# Side-chain replacements in a minibinder against ribosomal protein bL12

The target is the bacterial large ribosomal subunit protein bL12.

Target sequence: MSEEAKEQAVQEEPETPVAVEEEAVGEEKAPVSSKLQKIIDTVSELTVLELSELVTALEDKFGVTAAAPMGFAVGPGQAAAEAEEEQSEFSVILTSFGEKKIQVIKEVRAVTDLGLKEAKELVESAPVPVKEGLSKEDAEAVKVKLEAAGASAELK

Starting binder sequence: SSFDEKEVEDFMKELEGLIPKVLEKLKDYLKRGKEEPVLEGFMRFVKRRVRRRFGKYYGDKDFRRLVDRELKEIEVRFIELIFKELENQ

Backbone model:
Amino acid sequence: MSEEAKEQAVQEEPETPVAVEEEAVGEEKAPVSSKLQKIIDTVSELTVLELSELVTALEDKFGVTAAAPMGFAVGPGQAAAEAEEEQSEFSVILTSFGEKKIQVIKEVRAVTDLGLKEAKELVESAPVPVKEGLSKEDAEAVKVKLEAAGASAELK
Amino acid sequence: SSFDEKEVEDFMKELEGLIPKVLEKLKDYLKRGKEEPVLEGFMRFVKRRVRRRFGKYYGDKDFRRLVDRELKEIEVRFIELIFKELENQ
Repeated sequence: MSEEAKEQAVQEEPETPVAVEEEAVGEEKAPVSSKLQKIIDTVSELTVLELSELVTALEDKFGVTAAAPMGFAVGPGQAAAEAEEEQSEFSVILTSFGEKKIQVIKEVRAVTDLGLKEAKELVESAPVPVKEGLSKEDAEAVKVKLEAAGASAELK
Repeated sequence: SSFDEKEVEDFMKELEGLIPKVLEKLKDYLKRGKEEPVLEGFMRFVKRRVRRRFGKYYGDKDFRRLVDRELKEIEVRFIELIFKELENQ
């Protein structure tokens, strides 16, 4: 079976059809009216009611998707298994959250899928493992993201 | 560039000004440990408002970069205030 793994795999991607670029530009429907924008701005204060409706809709929508009960990133740390060989599994240790704690918390939340409160508790416990069992490439990417947020991190 | 950076920044400040009203409405939701949906809902609301006012500029790379920065800042501010609200409970 020919596996034309080259161009065939790309045909599934939405990048090909030129027709995509024209119809998506229906920005003419996007009102160029500054009047609409002024109304939106004025209604910002009056949209407390709309925001209340948004909150109500959020409660209805998310009431069923209660967060998975996990937040047990307190894994006892399996970093003790070092063969001194070329490592194939790496852990990212958050050594300090630095000057931008909230930004680090946000990044930790993104890379660990922890909830906001759990991510805060983890970050405040630094030095602490954030991710374990990663390839070198994945661990480096996480380390770079944490450092871009202002934290200090190490691979082990 | 085809857009006015200060206009975008001022609009984001107006949206940031909604945060106290949002948190007041959602105090009980925060008490029930629902801070994650609260954060997600607010950020979705903010993104929708930005697209509604500035949507025609989304083809501009510099515009998207500015909006991404502003969204990160308002998110940080909202998270900060969520934590303060949770500490007051």

Every structure and binding outcome described here comes from computation rather than experiment.

Round 1. E35D, in the binder's second helix, was far inferior to the starting design by the score. E35 had rested against target L116, whereas the variant could not be placed on the target with confidence. Aspartate keeps the charge but is one methylene shorter, so reach may have mattered here. The starting design remained the current lead.

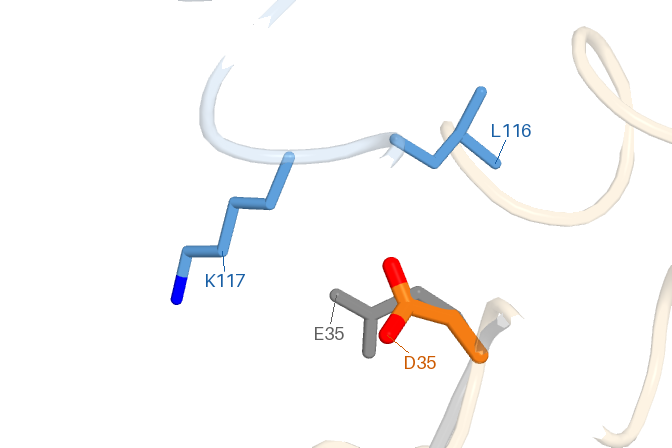
E35D is shown near target L116 and K117, with the variant laid onto the earlier pose, the old side chain gray, the new one orange and target residues blue. In every panel, a dashed line is a polar contact in that particular model; the discussion ignores those that don't recur across predictions.

Round 2. The replacement E75Q, in the third helix, underperformed in silico and was dropped. E75 had both packed against target K106 and formed a salt bridge with it. Glutamine, similar in size but neutral, kept only the packing. The pose shifted, bringing binder V76 against K106 as well, but this apparently did not make up for the lost charge pair.

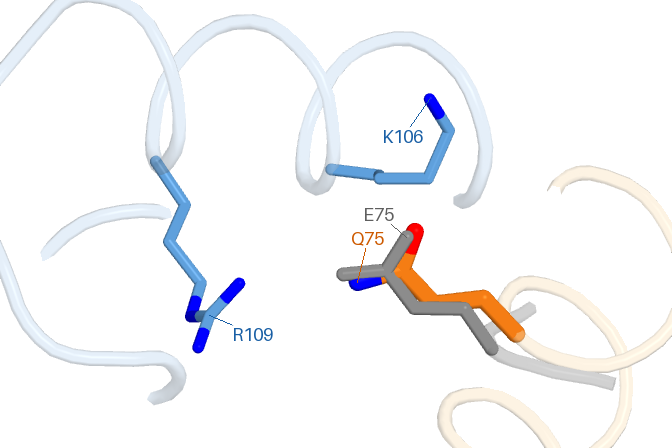
E75Q is shown with target K106 and R109.

Round 3. R44M, in the second helix, left predicted affinity about the same. R44 had only grazed target L58, and methionine found no lasting contact in a shifted pose. The arginine therefore seemed to contribute little, and the current lead stood.

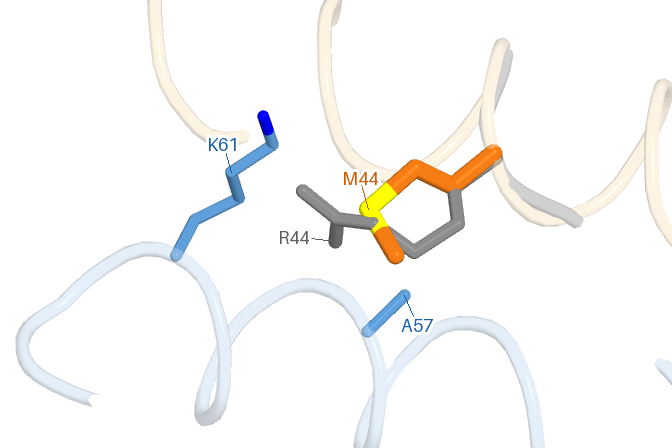
R44M is shown near target A57 and K61, with the old binder laid onto the new pose.

Round 4. With R53K, also in the second helix, the design was level with the current lead by the score. Although the pose moved, neither side chain engaged the target consistently. Exchanging one positive residue for another outside the interface offered no evident gain, and R53 stayed.

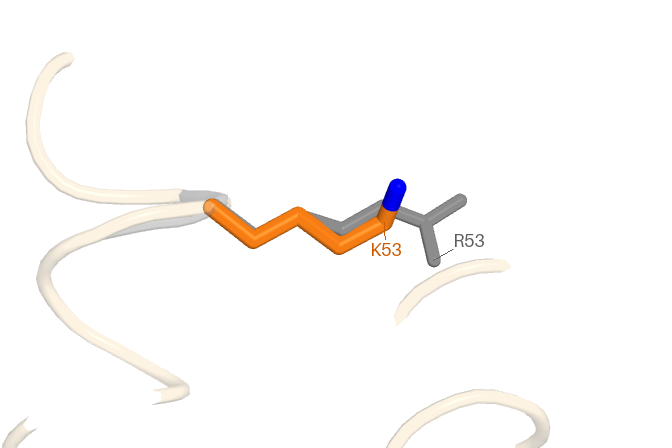
R53K is shown with the old binder laid onto the new pose and no target residue near enough to draw.

Round 5. F83L, in the third helix, was expected to reduce affinity sharply and was rejected. The phenylalanine had lain against target I102, I105, L116 and K120, a largely nonpolar group in which even the lysine offers a hydrocarbon stem. With leucine, no reliable pose emerged. Hydrophobicity alone was evidently insufficient, and the broad aromatic ring was probably needed to span these residues.

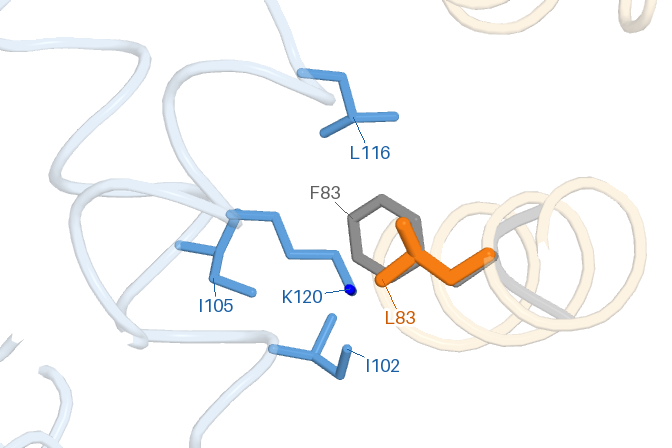
F83L is shown among target I102, I105, L116 and K120, with the variant laid onto the earlier pose.

Round 6. K72S, in the third helix, outperformed the starting design in silico by a wide margin. K72 had brushed target K106, whereas serine formed a hydrogen bond with it. A small hydroxyl side chain plausibly suited this spot because it removed a positive charge from beside a target lysine. The pose shifted, and binder E75 gave up its salt bridge with K106, pairing with target R109 instead. The bridge highlighted in round 2 was thus not indispensable. The K72S design became the current lead.

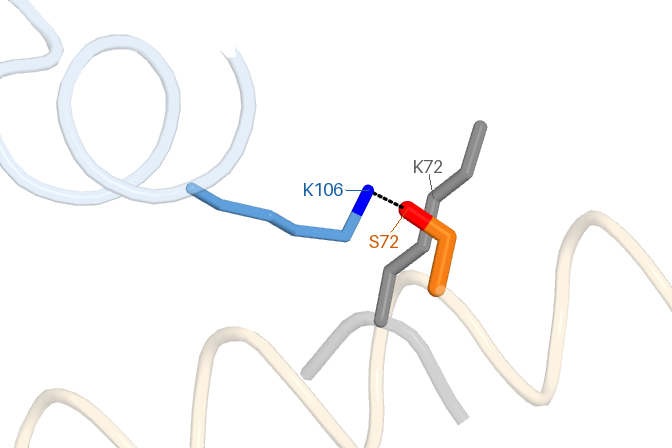
K72S is shown with target K106.

Round 7. V76D, in the third helix, was markedly inferior to the new lead by the score. Valine had packed against target I102 and Q103. Aspartate instead formed a salt bridge with target K120, in a shifted pose where binder E35, E36 and L39 lost their packing against target K117, R109 and L116, respectively. One new charge pair seemed a poor exchange for so much close contact, and V76 was retained.

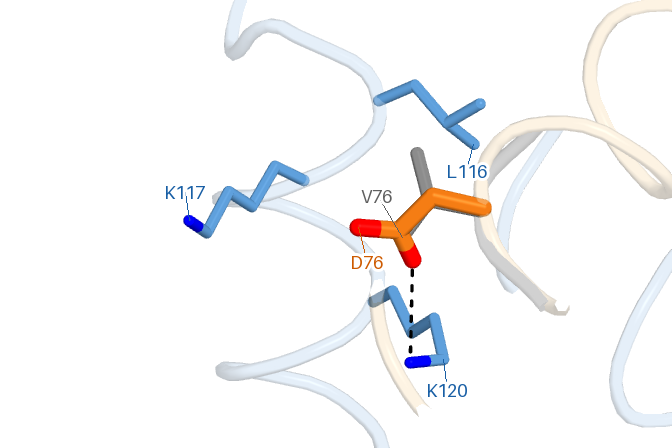
V76D is shown with target L116, K117 and K120, with the old binder laid onto the new pose.

Round 8. The second-helix replacement L39R underperformed badly in silico and was discarded. Leucine had made a nonpolar contact with target L116. Arginine still touched L116 and also packed against target R109, placing two positive charges together. As the pose shifted, binder E36 lost its hydrogen bond to the L116 backbone, binder E40 and E75 lost their salt bridges with R109, and binder E35 approached the similarly charged target E118. E75 regained its bridge with K106, but the disruption around R109 probably outweighed it.

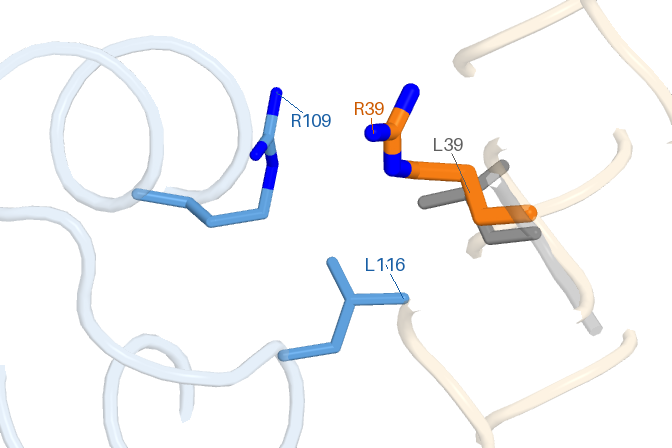
L39R is shown with target R109 and L116.

Round 9. For L39W, a large reduction in affinity was expected. Leucine's contact with target L116 gave way to a complex whose arrangement could not be predicted with confidence. Tryptophan is hydrophobic but much bulkier. Together with round 8, this suggested that the space beside L116 suited a nonpolar side chain of moderate size, and L39 stayed.

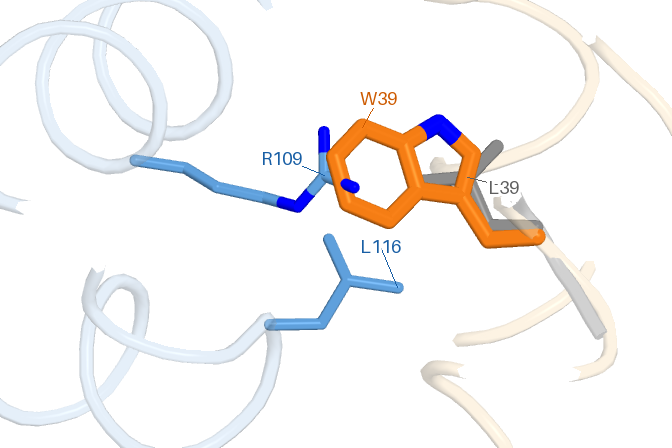
L39W is shown near target R109 and L116, with the variant laid onto the earlier pose.

Round 10. By the score, E36R in the second helix was far inferior to the current lead. E36 had packed against target R109, formed a salt bridge with it and hydrogen-bonded to the backbone of target L116. In the shifted pose, arginine kept none of these interactions and brought its positive charge close to R109. A carboxylate can both pair with arginine and accept a backbone hydrogen bond, so reversing the charge likely removed two functions at once. The replacement was rejected.

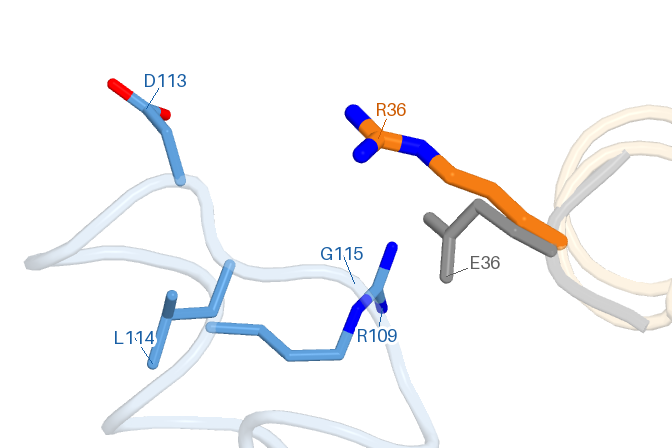
E36R is shown near target R109, D113, L114 and G115, with the old binder laid onto the new pose.

Round 11. E40N, one helical turn farther along, performed about as well as the current lead in silico and was not adopted. The glutamate's salt bridge with target R109 became a hydrogen bond from asparagine, and the pose shifted so that binder E36 packed against target G115. A negative charge appeared to be optional at position 40.

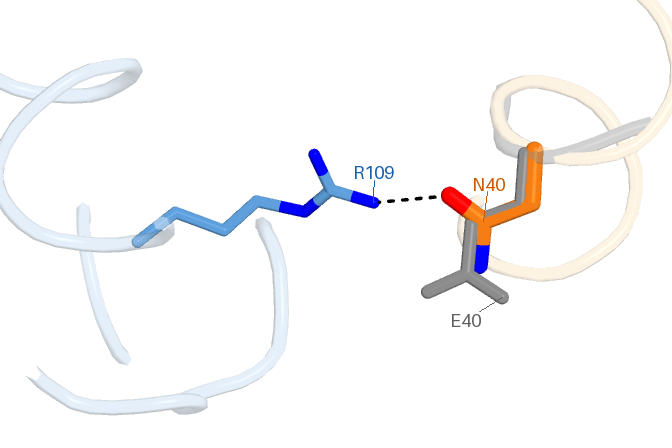
E40N is shown with target R109, with the old binder laid onto the new pose.

Round 12. E40R was expected to leave affinity essentially unchanged. The salt bridge with target R109 gave way to a close approach of like charges, and the binder adopted a different pose. These contacts did not explain the absence of a penalty, and the new pose complicated the comparison. Still, position 40 seemed much more tolerant than position 36. E40 was retained.

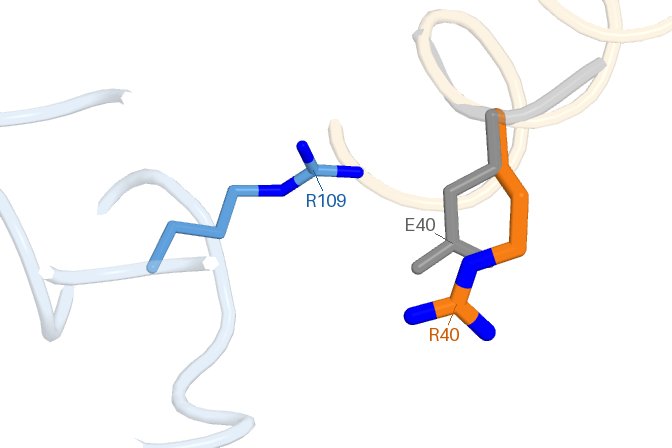
E40R is shown with target R109, with the old binder laid onto the new pose.

Round 13. E35L underperformed the current lead heavily in silico and was set aside. In that lead, E35 lay against both target L116 and K117, whereas leucine touched only L116. The shifted pose added packing between binder E36 and target G115 and restored the salt bridge from binder E75 to target K106, without rescuing the design. Since aspartate had also fared poorly, position 35 may have needed glutamate's combination of length and a charged tip.

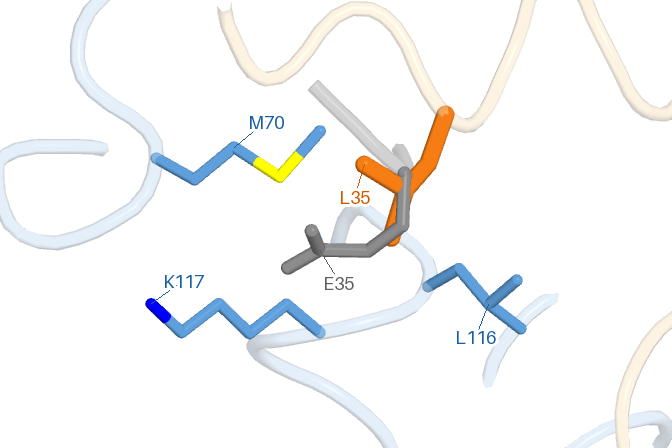
E35L is shown with target M70, L116 and K117.

Round 14. R48K, in the second helix, was neither superior nor inferior by the score. The pose shifted, but lysine, like arginine before it, had no persistent partner on the target. As in round 4, a conservative replacement outside the interface made little difference, and the current lead was kept.

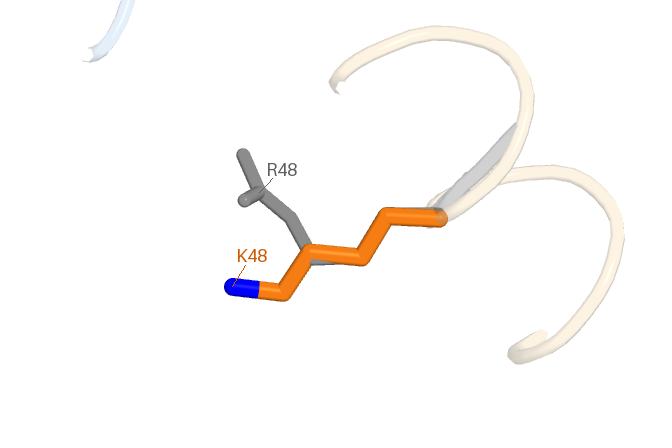
R48K is shown with the old binder laid onto the new pose and no target residue within drawing range.

Round 15. V76E was expected to reduce affinity and was not carried forward. Valine's contacts with target I102 and Q103 disappeared as the binder took up a different pose, with glutamate lying against target K117 and K120 and near the negative charge of target E121. The penalty was milder than for aspartate, but both acids abandoned the original site, suggesting that the surface around I102 preferred a nonpolar partner.

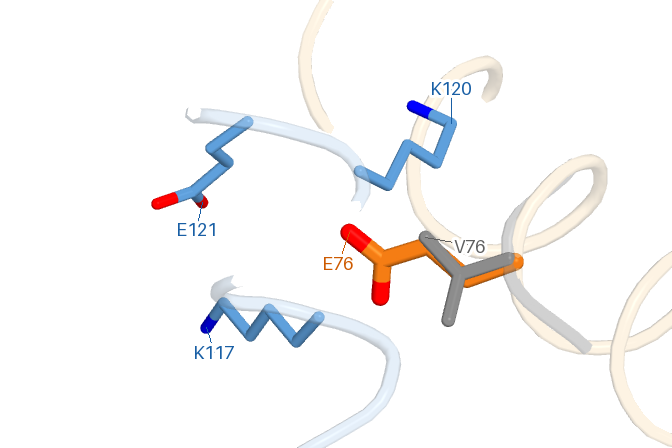
V76E is shown with target K117, K120 and E121, with the old binder laid onto the new pose.

Round 16. E36D outperformed the current lead in silico. Aspartate preserved the salt bridge with target R109 and the hydrogen bond to the L116 backbone, while packing against target G115 and L116 in place of R109. In the shifted pose, binder E40 gained packing against R109, and binder L86 against target K117. The shorter acid may have let the binder settle more snugly by the G115 loop, offsetting both its proximity to the negative target E118 and the loss of the salt bridge from binder E75 to R109. This design, which also carried K72S, became the current lead.

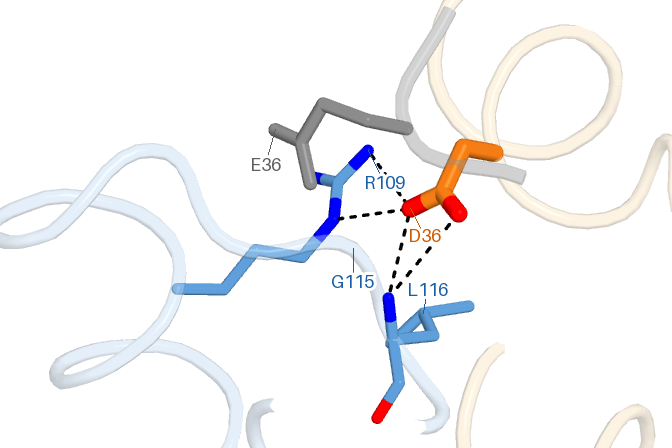
E36D is shown with target R109, G115 and L116.

Round 17. F45H, in the second helix, brought no clear change in predicted affinity and was not adopted. The pose shifted, but neither phenylalanine nor the more polar histidine held a contact with the target. Unlike the ring of F83, this one appeared to have little role at the interface.

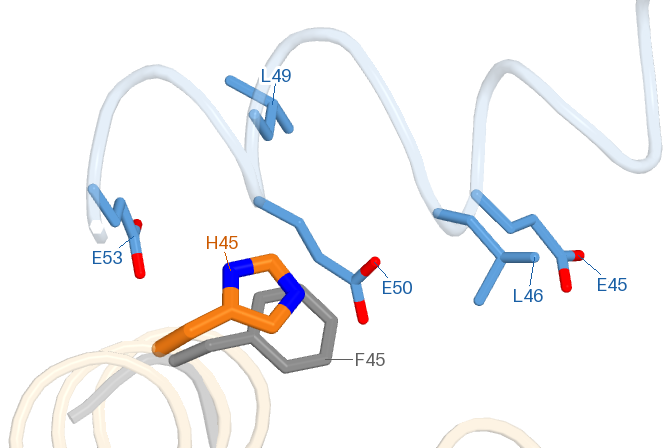
F45H is shown near target E45, L46, L49, E50 and E53, with the old binder laid onto the new pose.

The best design overall carried K72S and E36D. It was far superior to the starting design by the score, and its interface was predicted with confidence.

Final binder sequence: SSFDEKEVEDFMKELEGLIPKVLEKLKDYLKRGKEDPVLEGFMRFVKRRVRRRFGKYYGDKDFRRLVDRELSEIEVRFIELIFKELENQ

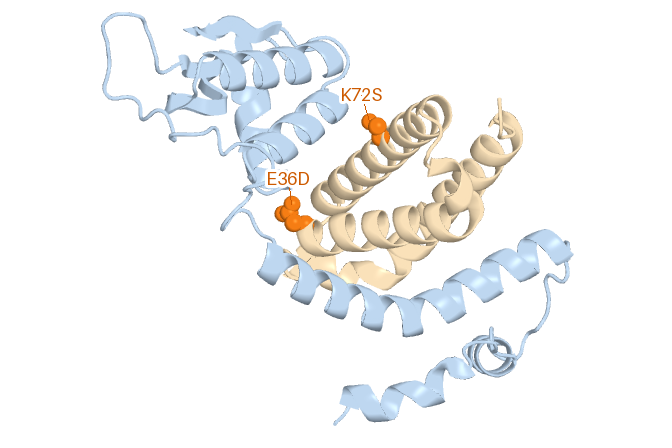
The final complex is shown with the target pale blue, the binder pale orange and the side chains that differ from the start as orange spheres.

The predictions favored a binder that covered the target's nonpolar patch of I102, I105 and L116 with its second and third helices. Binder F83 spanned this patch, and a large aromatic ring was preferred there to leucine. Position 39 favored a medium-sized aliphatic residue against L116, and position 76 a small nonpolar one against I102, Q103 and K106. Binder I79 and I82 added packing on L116, and L86 on K117, although these three were never varied.

Around the patch, the predictions favored a short acid at binder position 36, reaching both target R109 and the L116 backbone, and glutamate at position 35, along L116 and K117. Near target K106, serine was preferred to lysine at position 72, although its hydrogen bond was not evident in the final model. Glutamate was preferred to glutamine at position 75 in the starting design, but ultimately contributed packing without a salt bridge. Position 40 was tolerant, and the replacements at 44, 45, 48 and 53 mattered little.

The computed outcomes argued against arginine at binder positions 36 and 39, tryptophan at 39, acids at 76, aspartate or leucine at 35, and a smaller aliphatic side chain at 83.